# Substitutions in a minibinder against a bacterial methylated-DNA--protein-cysteine methyltransferase

Target sequence: MIAMATDEAICVLDFLDQTTWYRDQAEVLLRLEAKDMEQENALLLELEKQLKEYFAKERKEFTLPITLVGTPFQEEVWKVLQTIPYGETRTYKEQAIAVGNPKGVRAVANANSKNRLSIIVPCHRVIGSNGTLIGYAGGLSRKEFLLNLEKSNS

Starting binder, 89 residues: DEDDELRRQRRKYRFYRRMIPALVELLRAIRKEYGKIKSEDDLDRLIDKFLSDFFGENNKGLDEDEKEEFKNIFSEVARSFVDDYREEQ

This is the structural model for those sequences.
């Protein structure tokens, strides 16, 4: 996985083989007017530790400072994602209702697809109303893996 | 084979990192001139300008498949960013 952080918060966490990490890095650097993103820091070391614990089924929640970087609507959608507990799922319709835009299922799905903090902001926990996976920036096999990992440890 | 694919991925990763600053400047230009981008042709011209500058500075050892991949990346990132502006409005 590839990550970026300020000296105070994690702002990008993407799978290295997903095609969107260059988009996420460019957009975050632009929106933050970033002058301080290029250095190794203690947050990235702690992130690596917590990710190892998560994949080992030893951690269900992350205790890292994060910064959501997007449009106001995207940030609202991503904040609602953070309310979905480990091992649970929501439908896209349920997510749209929780955001306060019950008819905006497509807009919510599009915002999910632009999530910059894989796993920590749990867009993998949103599924179709019939239980289908629909989409995931890291690929559907990875989404299924994450869901099964969490289900087996719930 | 798998070793050849791994070497291609490592080479592509190095080029993607060099591309990031050029992408930031493209997005900055789109943000500044959004009101003047009225057609797909307007966006394409802006993308082509930044690609020309990028290849003029970084055209060492790229084959035609790699150049096409970078063109697609610039286009995808630019269109995604313009779509965000439409949703924001």
């Amino acid at each position: 996985m590839i990550a970026m952080a300020t000296d105070e918060a994690i702002c990008v966490l993407d799978f290295l083989d997903q095609t969107t990490w260059y988009r996420d890095q460019a957009e975050v650097l632009l929106r933050l007017e970033a002058k301080d993103m290029e250095q190794e820091n203690a947050l990235l070391l702690e992130l690596e530790k917590q990710l190892k614990e998560y994949f080992a089924k030893e951690r269900k929640e992350f205790t890292l400072p994060i910064t959501l970087v997007g449009t106001p609507f995207q940030e609202e959608v991503w904040k609602v994602l953070q309310t979905i507990p480990y091992g649970e799922t929501r439908t896209y319709k349920e997510q749209a209702i929780a955001v306060g835009n019950p008819k905006g299922v497509r807009a919510v799905a599009n915002a999910n697809s632009k999530n910059r903090l894989s796993i920590i902001v749990p867009c993998h926990r949103v599924i179709g109303s019939n239980g289908t996976l629909i989409g995931y920036a890291g690929g559907l096999s990875r989404k299924e893996f994450l869901l099964n990992l969490e289900k087996s440890n719930s | 084979d798998e070793d050849d694919e791994l070497r291609r991925q490592r080479r592509k990763y190095r080029f993607y990192r060099r591309m990031i600053p050029a992408l930031v400047e493209l997005l900055r230009a789109i943000r500044k001139e959004y009101g003047k981008i009225k057609s797909e042709d307007d966006l394409d011209r802006l993308i082509d300008k930044f690609l020309s500058d990028f290849f003029g500075e970084n055209n060492k050892g790229l084959d035609e498949d790699e150049k096409e991949e970078f063109k697609n990346i610039f286009s995808e990132v630019a269109r995604s960013f313009v779509d965000d502006y439409r949703e924001e409005q």

The site centred on a target helix running through W21, Y22, A26, E27 and L30, with T71, Q74 and K114 alongside. Binder helix 1 lay against the target helix, while helix 3 reached both regions. All structures here were predicted, and the binding outcomes were computed from them rather than measured. Each mutant was made from the template, the best design at that point.

## L23I

The predicted effect of L23I on binding was neutral. In helix 1, leucine had rested on target Y22, whereas isoleucine met A26. Binder I20 also reached A26, and binder M19 lost Y22. The isomer apparently redistributed hydrophobic packing without adding to it, and the template kept leucine.

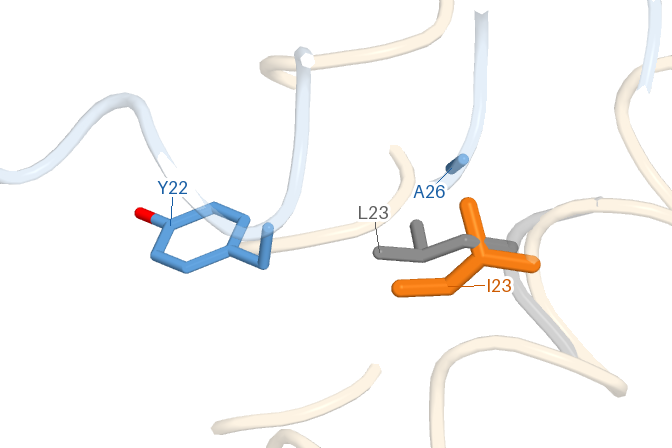
L23I beside target Y22 and A26, with the old side chain gray, the new one orange and target residues blue. In every panel, a dashed line is a polar contact in that particular model; the text goes by what most predictions agree on, which may be fewer bonds.

## E88I

With E88I, the modelled complex stayed about as stable as before. Both side chains at this helix 3 position lay against target T71, suggesting that this contact needed no charge. Glutamate stayed.

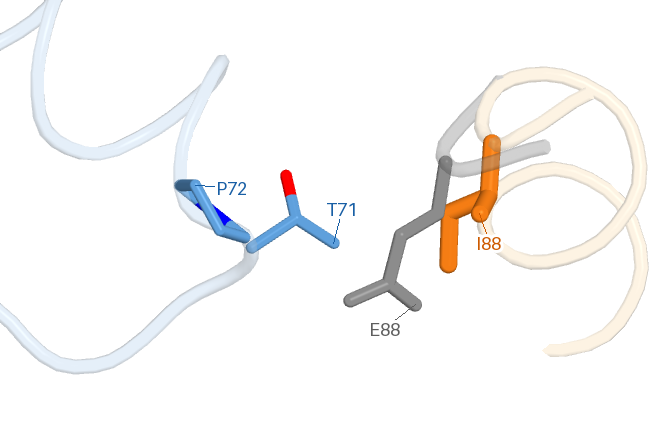
E88I with target T71 and P72.

## L27E

When L27E was applied, association with the target was expected to weaken greatly. Binder L27 in helix 1 had covered target A26 and E27, and the mutant could not be placed reliably. A carboxylate there would probably lose its hydration while facing another acid. The template was unchanged.

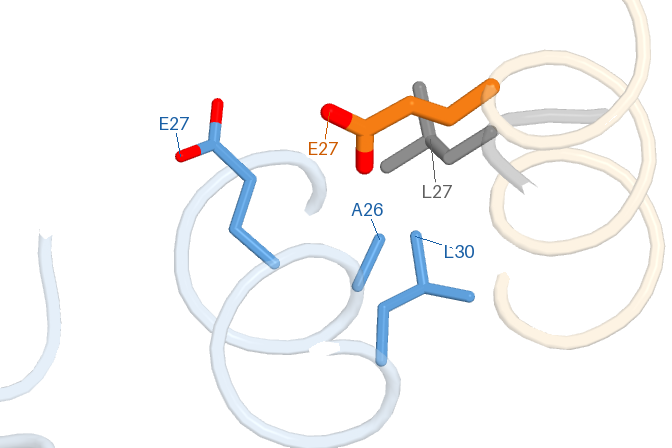
L27E with target A26, E27 and L30.

## L27D

L27D was likewise a far weaker predicted binder than the template. The leucine's packing on target A26 and E27 gave way to an uncertain binding geometry. Acids of both lengths had now failed, consistent with a need for nonpolar surface, and leucine remained.

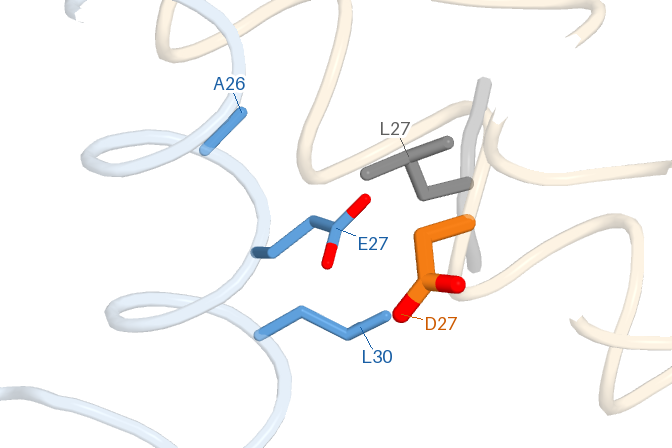
L27D laid onto the template's pose, with target A26, E27 and L30.

## V77F

The computed effect of V77F was a reduction in binding. Valine in helix 3 had sat against target R23, but no dependable arrangement emerged with phenylalanine. The ring may have been too large for the space, and valine was retained.

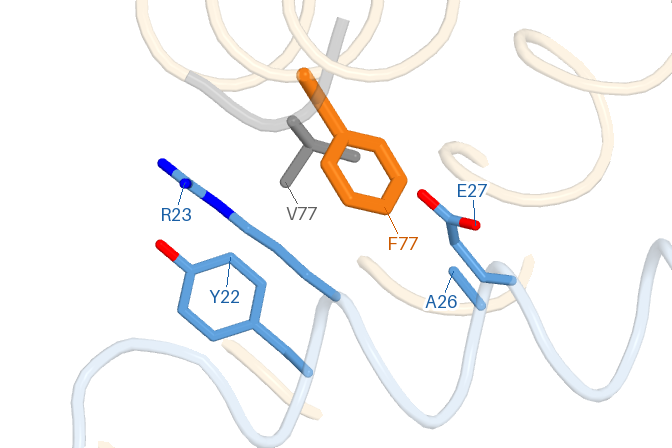
V77F with target Y22, R23, A26 and E27.

## D41G

D41G left the predicted strength of the complex about the same. Neither residue at this helix 2 position made a lasting contact with the target, and the substitution was not kept.

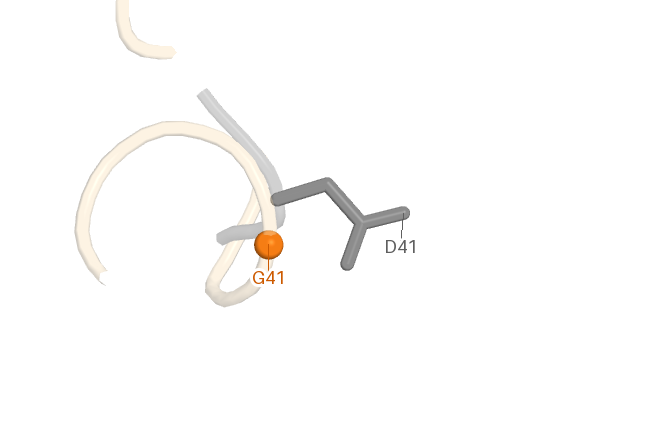
D41G, with no target residue near enough to draw.

## I20L

With I20L, binding was expected to persist essentially unchanged. Isoleucine in helix 1 had touched target W21 and Y22, while leucine met Q25, A26, L29 and D36. One set of contacts seemingly compensated for the other, and isoleucine stayed.

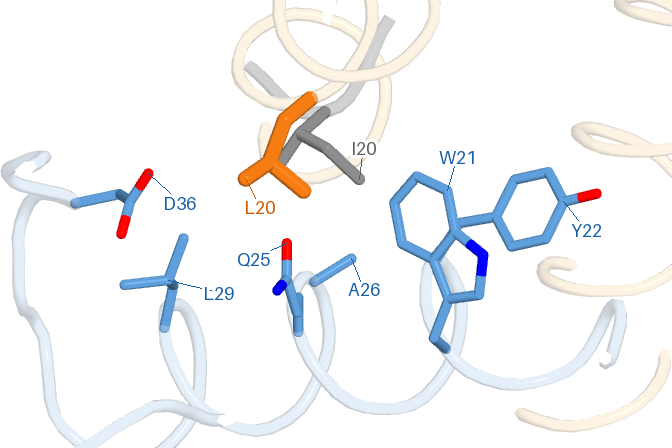
I20L with target W21, Y22, Q25, A26, L29 and D36.

## Y16Q

Y16Q was a stronger predicted binder than the template. Tyrosine in helix 1 had leaned on target W21, whereas glutamine only grazed Q18 and Y22. Binder E87 also lost its hydrogen bond to target N110. These contacts did not explain the gain. The mutant became the template.

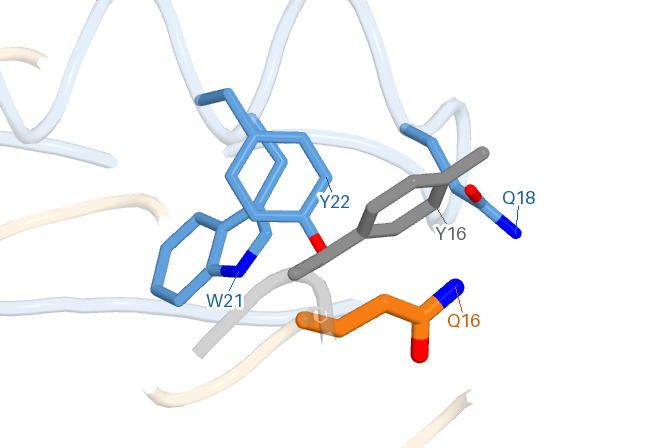
Y16Q with target Q18, W21 and Y22.

## V77Q, F81K and D84R

The joint effect of V77Q, F81K and D84R was a large reduction in predicted binding. In helix 3, V77 had contacted target R23, and F81 had covered E27 and L30. Binder D84, although close to the acidic target E27, had touched T71, hydrogen-bonded to Q74 and formed a salt bridge with K114.

The mutant had no reliable placement and was dropped. Lost hydrophobic packing and repulsion from target K114 were both plausible causes, but no single substitution could be blamed.

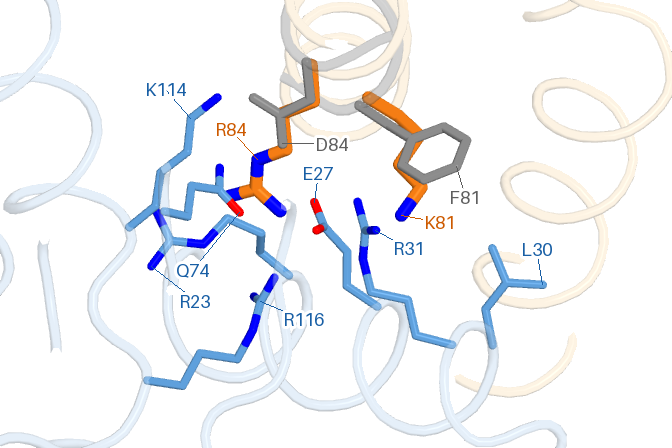
D84R and F81K laid onto the template's pose, with target residues including E27, L30, Q74 and K114.

## I20Q, R28K and E76R

Owing to I20Q, R28K and E76R, the modelled complex weakened. Binder I20 had packed against target Y22 and Q25; glutamine left Y22, hydrogen-bonded to Q25 and touched L29. Binder K28 preserved the contact with target L30, and position 76 still only brushed target T19. Binder L27 and S80 gained contacts with target L30 and R23, respectively.

A new hydrogen bond may not repay the cost of dehydrating a polar group, although I20Q was not tested alone. None of the three was kept.

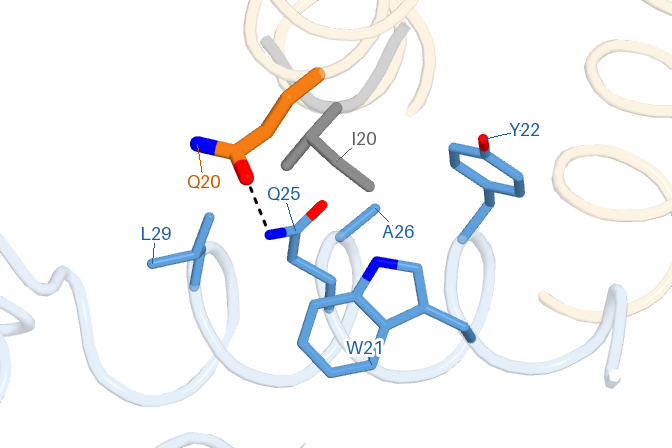
I20Q with target W21, Y22, Q25, A26 and L29.

## E69Y and D83E

When E69Y and D83E were applied to helix 3, binding was expected to strengthen. Binder E69 had scarcely reached target Q18, whereas tyrosine settled against T19. Binder D83 had lacked a steady partner, but glutamate, one methylene longer, formed a salt bridge with target K114. Binder I20 also gained target W21, and I73 gained T19. Either the packing or the ion pair could have helped, and both substitutions entered the template.

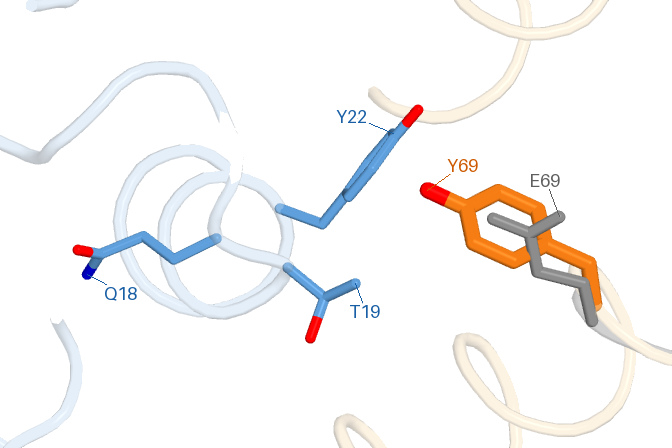
E69Y with target Q18, T19 and Y22.

## D84W

D84W was a far weaker predicted binder than the template. Tryptophan spread over target E27, R31, V69, G70 and T71, but gave up aspartate's hydrogen bond to Q74 and salt bridge with K114. Binder S80 traded a hydrogen bond to target K114 for one to E27, while binder F81 and E88 lost their packing on E27 and T71, respectively.

A new salt bridge from binder R28 to target E33 did not rescue the mutant. The polar network appeared to matter more than added bulk, and D84 stayed.

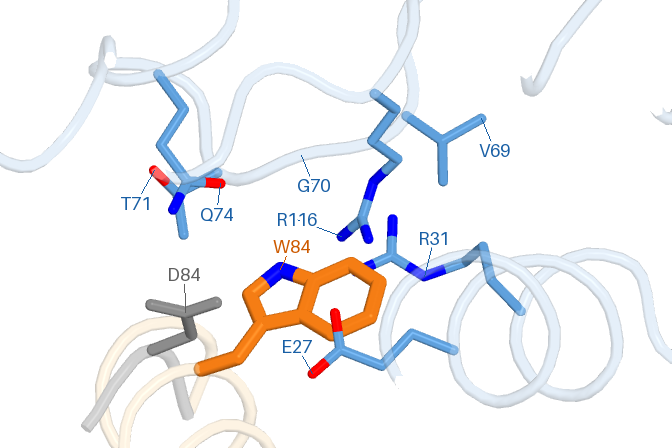
D84W with target residues including E27, R31, T71 and Q74.

## D53K, S80N and Y85L

The computed effect of D53K, S80N and Y85L was an improvement. Serine in helix 3 had hydrogen-bonded only to target K114. Asparagine, whose amide can both donate and accept, bonded to target E27 and K114 and lay against R23 and K114. Binder E87 gained a hydrogen bond to target T71 and packing on T71 and F73, while the recently acquired contacts with W21 and T19 disappeared.

Positions 53 in helix 2 and 85 in helix 3 had no steady target contact before or after. S80N therefore offered the most direct explanation, but it was not isolated. All three were carried forward.

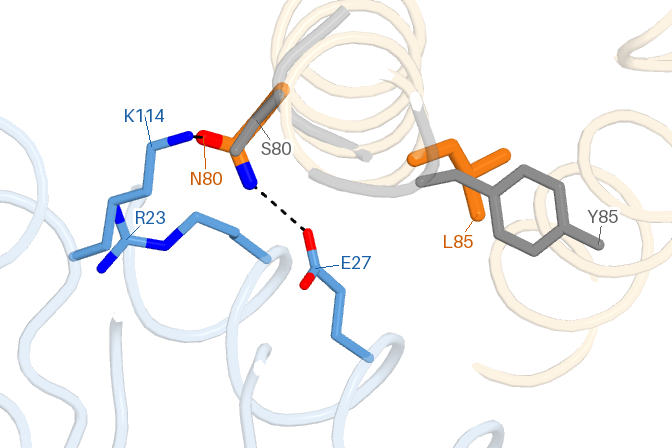
S80N and Y85L with target R23, E27 and K114.

## M19A

Owing to M19A, the predicted complex strengthened. Alanine in helix 1 still touched target Y22, as methionine had. Binder Q16 and I20 now reached target W21, and binder Y69 hydrogen-bonded to Y22. The smaller side chain may have let its neighbours close around these rings. A19 joined the template.

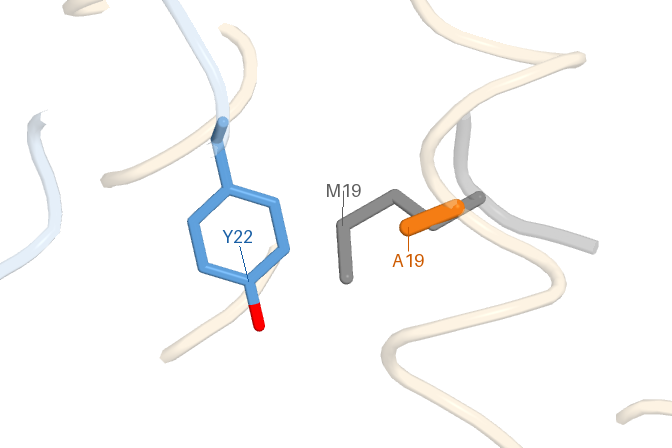
M19A with target Y22.

## E88Y

With E88Y, binding was expected to weaken. In this template, glutamate formed a salt bridge with target R31 and touched T71, whereas tyrosine lay on P72. Binder E87 lost its packing on T71, although binder D84 picked up target R31 and V24 gained L30.

Losing the glutamate's ion pair may have mattered, which would fit the neutral E88I result in an earlier template that lacked that pair. The bulkier ring's departure from T71 was another possible cause. Glutamate was retained.

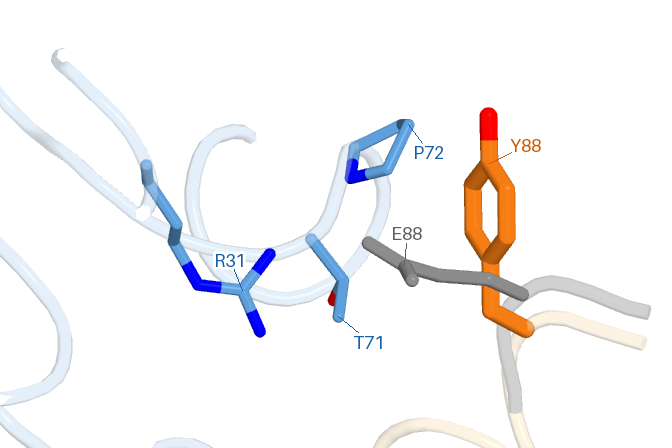
E88Y with target R31, T71 and P72.

## The final design

The best design was the M19A mutant, which also carried Y16Q, D53K, E69Y, S80N, D83E and Y85L. Its interface was modelled with confidence, and its predicted binding was far better than that of the starting design.

Final sequence: DEDDELRRQRRKYRFQRRAIPALVELLRAIRKEYGKIKSEDDLDRLIDKFLSKFFGENNKGLDEDEKEYFKNIFSEVARNFVEDLREEQ

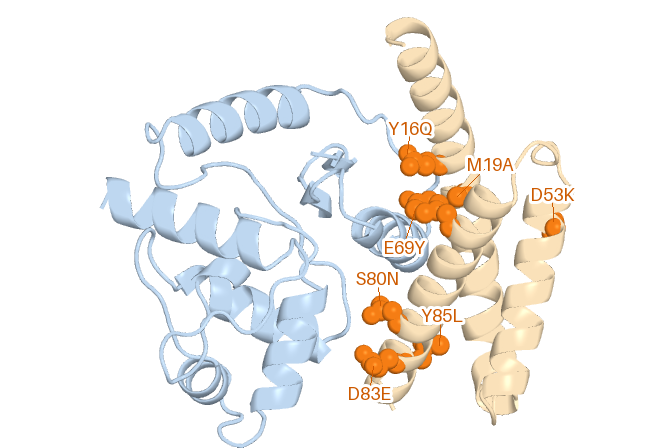
The final complex, with the target pale blue, the binder pale orange and side chains that differ from the start as orange spheres.

## What the target wanted from a binder

The predictions favored a hydrophobic face against the target helix from W21 to L30, supplied by binder I20, L23, V24, L27, F70, I73, V77 and F81. Leucine and isoleucine were interchangeable at 20 and 23. Around target W21 and Y22, they preferred glutamine to tyrosine at 16 and alanine to methionine at 19, with binder Y69 supplying a hydrogen bond.

Further along helix 3, they favored polar partners: binder N80, E83 and D84 around target K114, D84 also bonding to Q74, E87 at T71 and E88 paired with target R31. Support for Y69, N80 and E83 came only from combined substitutions.

The predictions argued against acids at binder position 27 and against the aromatic replacements tried at 77, 84 and 88. Combinations that put polar residues into the hydrophobic face also lowered predicted binding, and both mutants that replaced D84 lowered it greatly.